# Side-chain replacements in a minibinder against acetolactate synthase

The target was acetolactate synthase from Roseobacteraceae.

Target sequence: MSVAVIMPDAGGAFHQNASVQDVPSGQVIELFEVLIDQVGEEVWLRFRFLALGIGRDAFDLSFAQVESDFEHLCNTVALPYMRQYSLETDVISIAMLDRPLEFGASDSEATQYVEAFRVVDGACAWKDLW

Starting binder sequence: SELRELARRAVEEMHRRGIDSDEEAVELLVARLREAGWEVDPDRVMPYRARGGFFYFEFRARRR

All structures and outcomes described here were computed predictions, with no binding measurements behind them.

## Candidate 1: Y48H

In the binder's first strand, Y48 rested against target Q112 and V114. Relative to the starting design, Y48H was predicted to be highly detrimental to binding. No reliable pose emerged, suggesting that the smaller, more polar histidine ring could not cover this surface as tyrosine had.

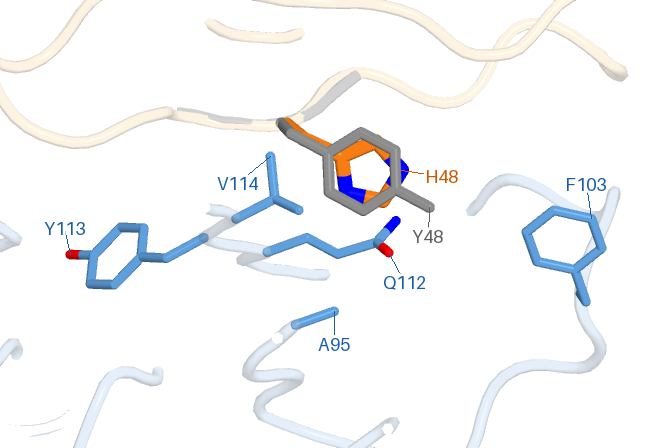
Y48H overlaid on the earlier pose, with the old side chain gray, the new one orange, and target A95, F103, Q112, Y113 and V114 blue. In every panel, a dashed line is a polar contact in that particular model; the text follows the consensus of the predictions, so the two can differ.

## Candidate 2: R51L

Further along that strand, R51 formed salt bridges with target E67 and E115 and touched target F63 and W126. The binder with R51L was a far weaker predicted hit than the starting design. It could not be placed confidently, probably because leucine lacked the charge and reach to pair with the glutamates.

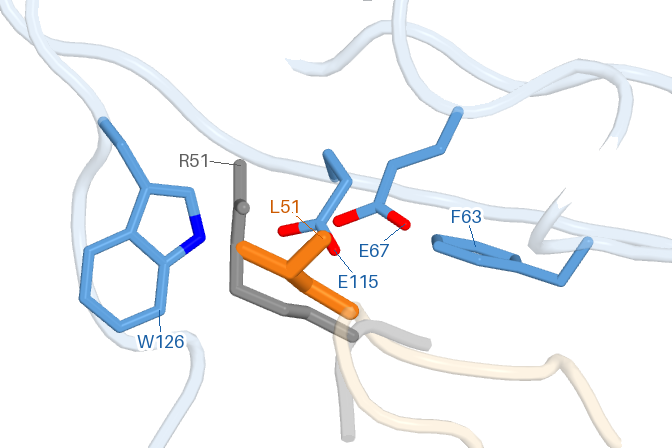
R51L overlaid on the earlier pose beside target F63, E67, E115 and W126.

## Candidate 3: E58D

In the binder's second strand, E58 formed a salt bridge with target R46. Modelling placed E58D far above the starting design, and it became the best design so far. Aspartate kept the bridge and added contact with target F103. Being one methylene shorter, it may have held the charge where it fitted more snugly.

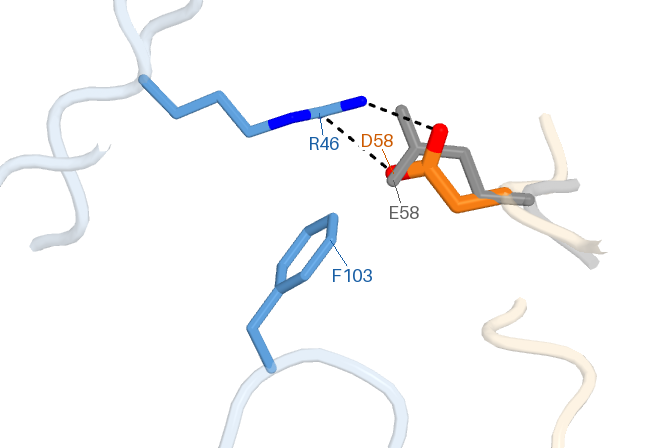
E58D with target R46 and F103.

## Candidate 4: P42L

The binder's loop residue P42 only grazed target S106. According to the model, P42L likely diminished binding greatly compared with the best design so far. Leucine also grazed S106, but the pose shifted and binder D43 lost its backbone hydrogen bond to that serine. Proline's rigidity may have held the loop in position.

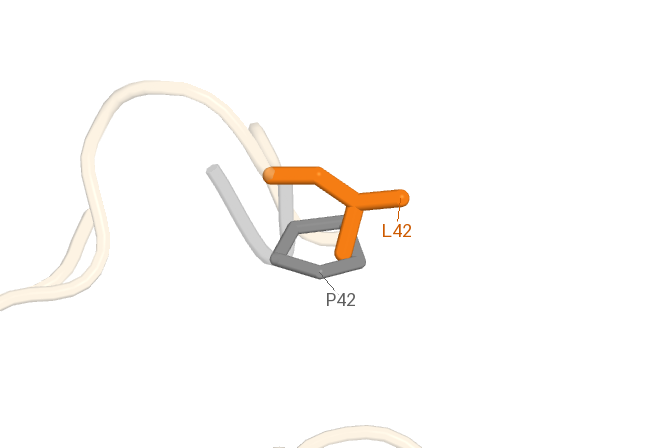
P42L, with no target residue close enough to be drawn.

## Candidate 5: V45H

In the same loop, V45 lightly touched target S106. V45H was expected to be very harmful to binding relative to the best design so far. The complex had no dependable pose. So slight a contact did not explain this, although the branched, nonpolar valine may have supported the loop's shape.

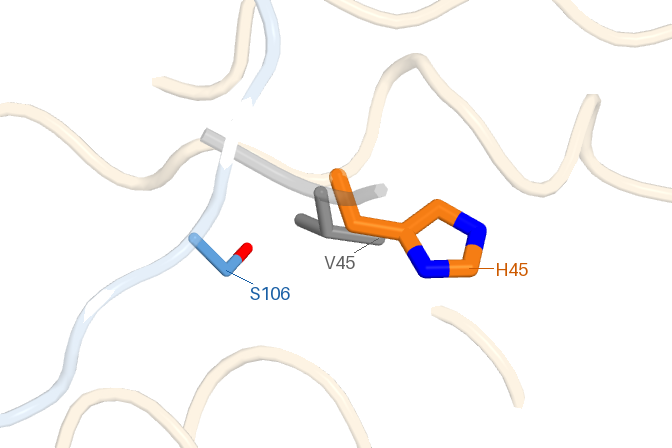
V45H with target S106.

## Candidate 6: D58A

Binder D58 paired with target R46 and lay against target F103. With D58A, the binder was a much weaker computed hit than the best design so far. No convincing arrangement was found, consistent with a need for a carboxylate opposite the target's arginine.

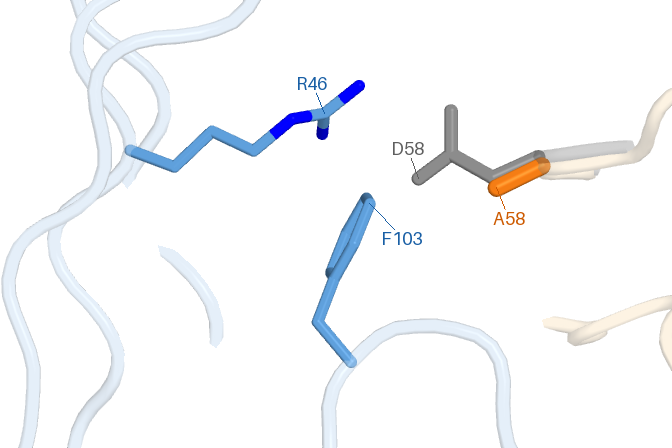
D58A overlaid on the earlier pose beside target R46 and F103.

## Candidate 7: A7S

In the binder's first helix, A7 sat against W130, the target's last residue. The prediction put A7S about level with the best design so far, and alanine was retained. Serine only brushed the tryptophan, suggesting that this small contact could loosen at little cost.

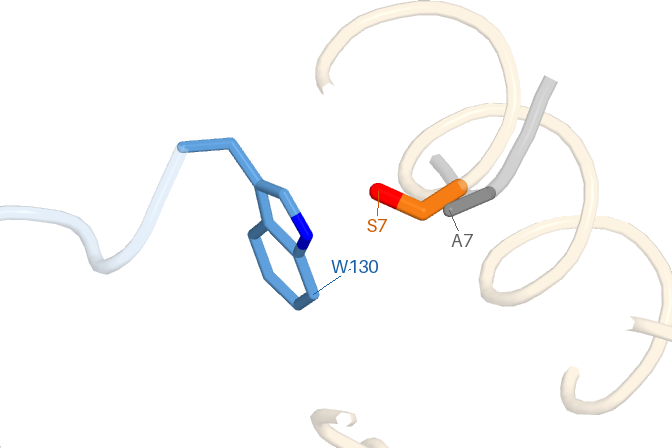
A7S with target W130.

## Candidate 8: F55L

The backbone of F55, in the binder's second strand, hydrogen-bonded to target W130. The model indicated that F55L likely weakened binding sharply against the best design so far. The pose became uncertain. Leucine could in principle make the same backbone bond, so the aromatic ring may have mattered for the binder's own packing.

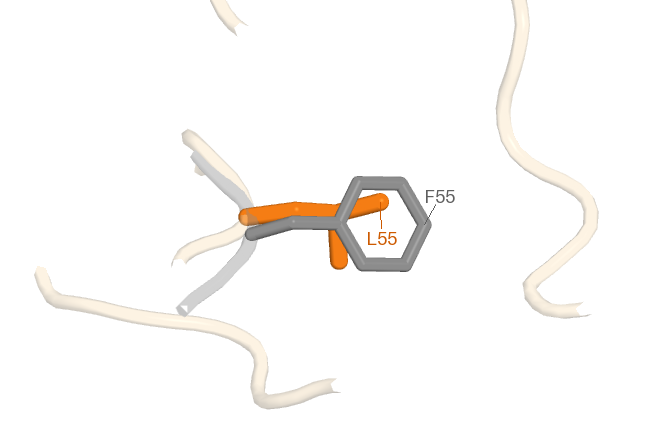
F55L, with no target residue near enough to show.

## Candidate 9: R49Q

In the binder's first strand, R49 made backbone-to-backbone hydrogen bonds with target Q112 and V114 and leaned on target Y113. R49Q was predicted to be strongly detrimental relative to the best design so far. Those contacts survived, although the pose shifted and binder D43 gained a bond between its backbone and that of target S106. The contacts did not explain the loss.

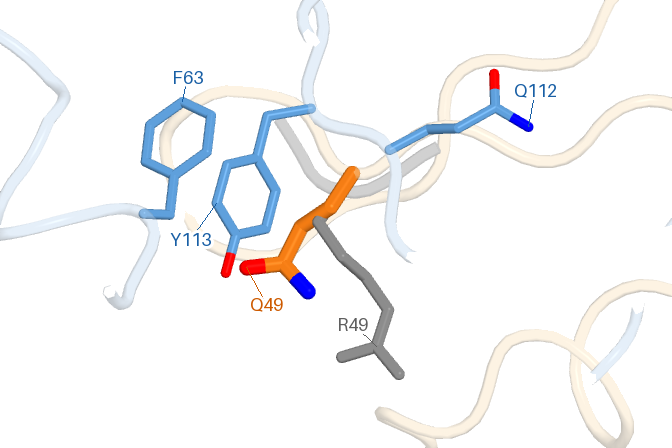
R49Q with target F63, Q112 and Y113.

## Candidate 10: A50V

The next binder residue, A50, made glancing contact with target F63, V114, E115 and L129. The binder carrying A50V was modelled as a far weaker hit than the best design so far. It had no trustworthy pose, perhaps because the space among these four residues could not accept two more methyl groups.

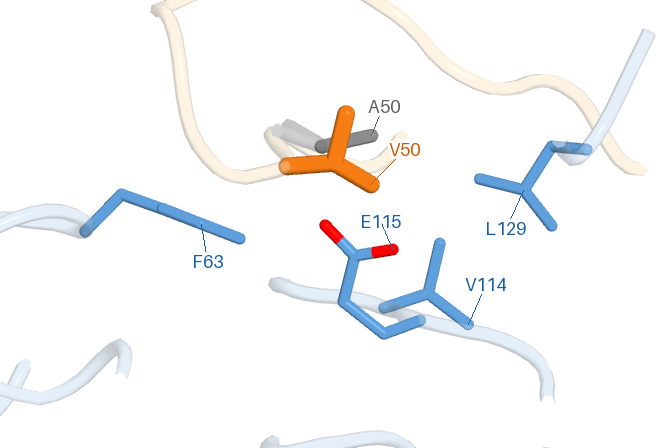
A50V overlaid on the earlier pose among target F63, V114, E115 and L129.

## Candidate 11: V11A

In the binder's first helix, V11 pressed against target W130. The calculation ranked V11A above the best design so far, and it was carried forward with E58D. Alanine scarcely reached the tryptophan, while binder R4 exchanged a hydrogen bond to the backbone of target W130 for a salt bridge with target E42. Less bulk may have let the helix settle more favorably.

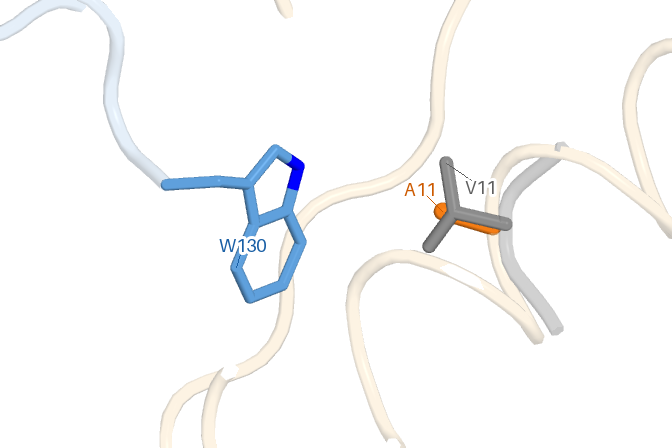
V11A with target W130.

## Candidate 12: V45N

Binder V45 had only marginal contact with target S106. By the model's account, V45N likely left binding far poorer than in the best design so far. As with histidine, no reliable pose resulted. Asparagine is near valine in size, so polarity or lost β-branching seemed a likelier common cause than bulk.

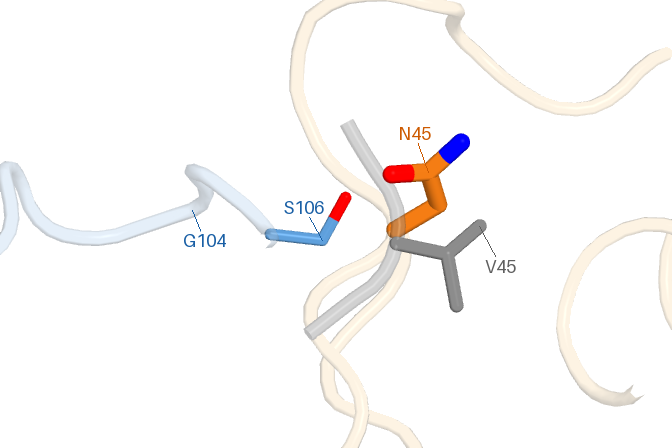
V45N with target G104 and S106.

## Candidate 13: R44Q

The binder's loop residue R44 touched target G104 and hydrogen-bonded to its backbone. R44Q was predicted to be roughly neutral relative to the best design so far, and it was not adopted. Glutamine lost the bond and merely skimmed target G104 and S106, implying that the bond contributed little.

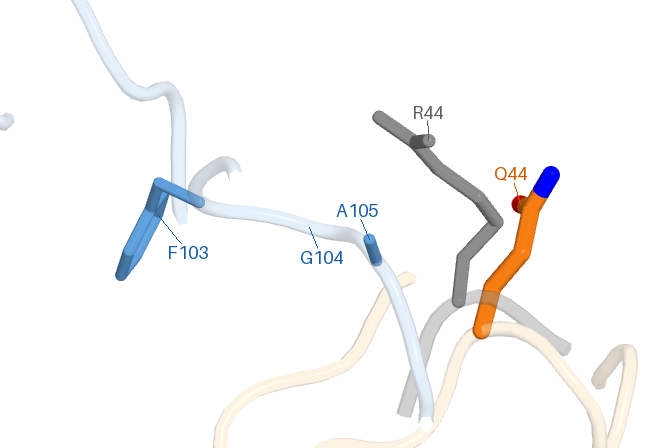
R44Q with target F103, G104 and A105.

## Candidate 14: D22N

In the binder's second helix, D22 just reached target A110. The binder with D22N was a stronger predicted hit than the best design so far, and the replacement was kept. Asparagine lay against target S108 and hydrogen-bonded to the backbones of target S108 and A110, plausibly because its amide could donate hydrogen bonds where aspartate could not. Binder V45 gained a backbone hydrogen bond to target S106, and the bond from binder D43 to that serine became backbone-to-backbone.

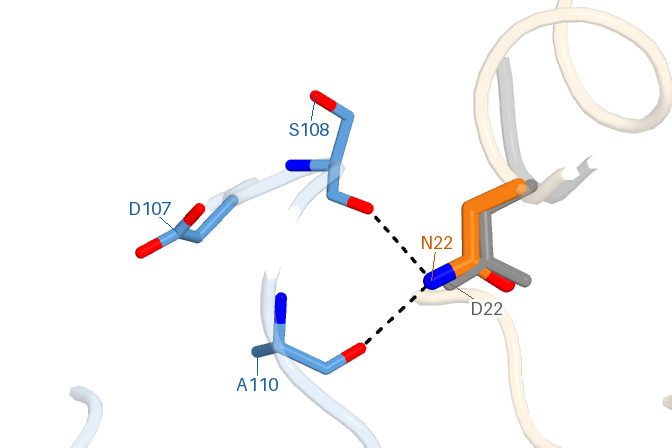
D22N with target D107, S108 and A110.

## Candidate 15: N22L

Binder N22 now bonded to the backbones of target S108 and A110. Modelling placed N22L below the best design so far. Leucine touched both only faintly, although binder R4 gained a hydrogen bond to the backbone of target L129. Like aspartate, leucine has no side-chain donor, which supported the inference that the amide mattered.

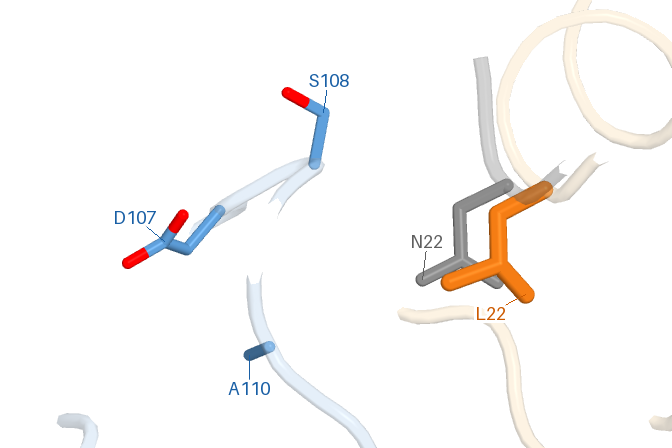
N22L with target D107, S108 and A110.

## Candidate 16: D58F

Binder D58 combined a salt bridge to target R46 with packing against target F103. The model suggested that D58F greatly diminished binding compared with the best design so far. Phenylalanine touched both residues but could not form the bridge. Taken with alanine and glutamate, this pointed to a need for both negative charge and short reach.

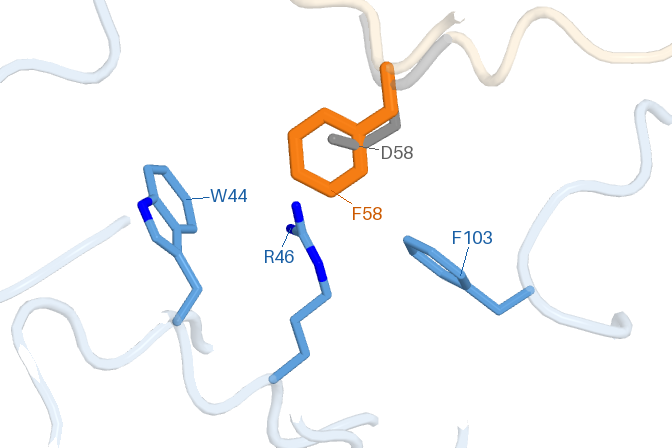
D58F with target W44, R46 and F103.

## Candidate 17: E23K

In the binder's second helix, E23 by now only grazed target S108. E23K was expected to be about neutral for binding relative to the best design so far, and glutamate stayed. Lysine made the same faint contact, so the position was probably too peripheral for its charge to matter.

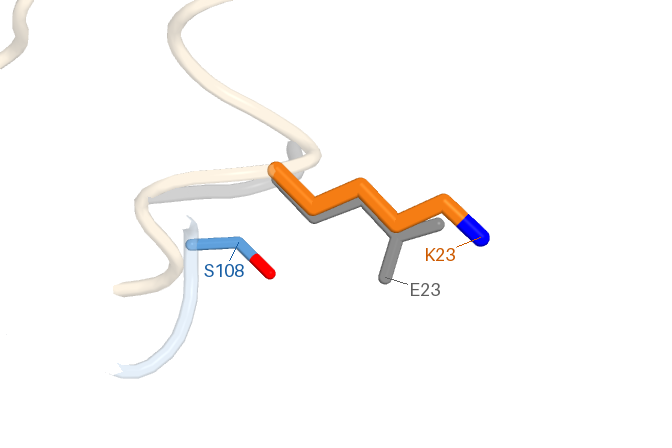
E23K with target S108.

## Candidate 18: F57N

In the binder's second strand, F57 had minimal contact with target W130. With F57N, the binder was a much weaker predicted hit than the best design so far. Asparagine brushed target G104 instead. Binder A7 lost its packing against target W130, binder M46 moved from target F103 and G104 to L101 and S106, and binder N22 gained a hydrogen bond to the backbone of target D107. Such scattered changes suggested that the ring had supported the binder's fold.

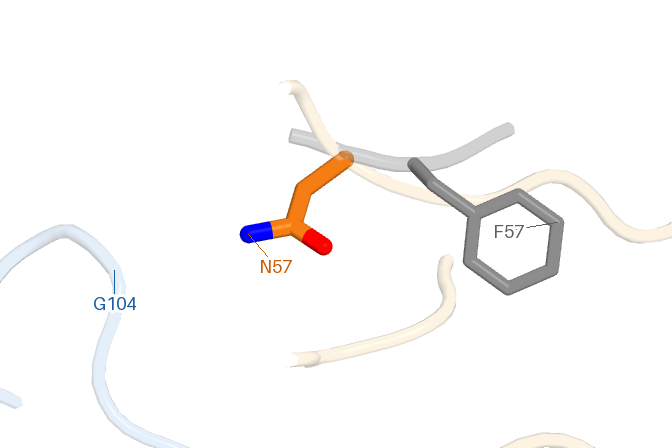
F57N with target G104.

## The best design overall

Candidate 14, combining E58D, V11A and D22N, was the best overall. It was predicted to bind far better than the starting design, and its interface was modelled with confidence.

Final binder sequence: SELRELARRAAEEMHRRGIDSNEEAVELLVARLREAGWEVDPDRVMPYRARGGFFYFDFRARRR

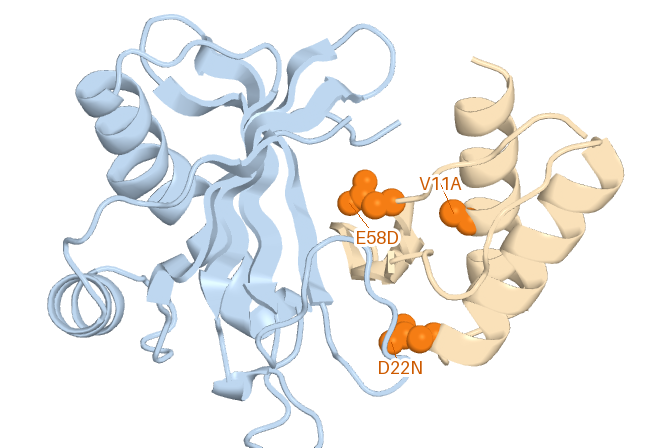
The final complex, with the target pale blue, the binder pale orange and the side chains that differ from the start as orange spheres.

## What this target wants from a binder

The predictions favored a binder strand paired through its backbone with target Q112 and V114. Along it, they preferred tyrosine at 48, arginine at 49, a small alanine at 50, and arginine at 51 to meet target E67 and E115. Binder M46 covered target F103 and G104, although no alternative was tried there.

Elsewhere on the binder, they favored a short acidic side chain at 58, opposite target R46, and an amide at 22, facing the target's backbone at S108 and A110. Binder R4, A7, R8 and Y56 surrounded target W130, with alanine preferred to valine at nearby position 11. Binder positions 7, 23 and 44 each tolerated the one replacement tested.

The predictions argued against removing the binder's charges at 49, 51 or 58, enlarging A50, or putting leucine at 22. They also favored keeping binder P42, V45, F55 and F57, whose side chains had little contact with the target but probably held the binding surface in shape.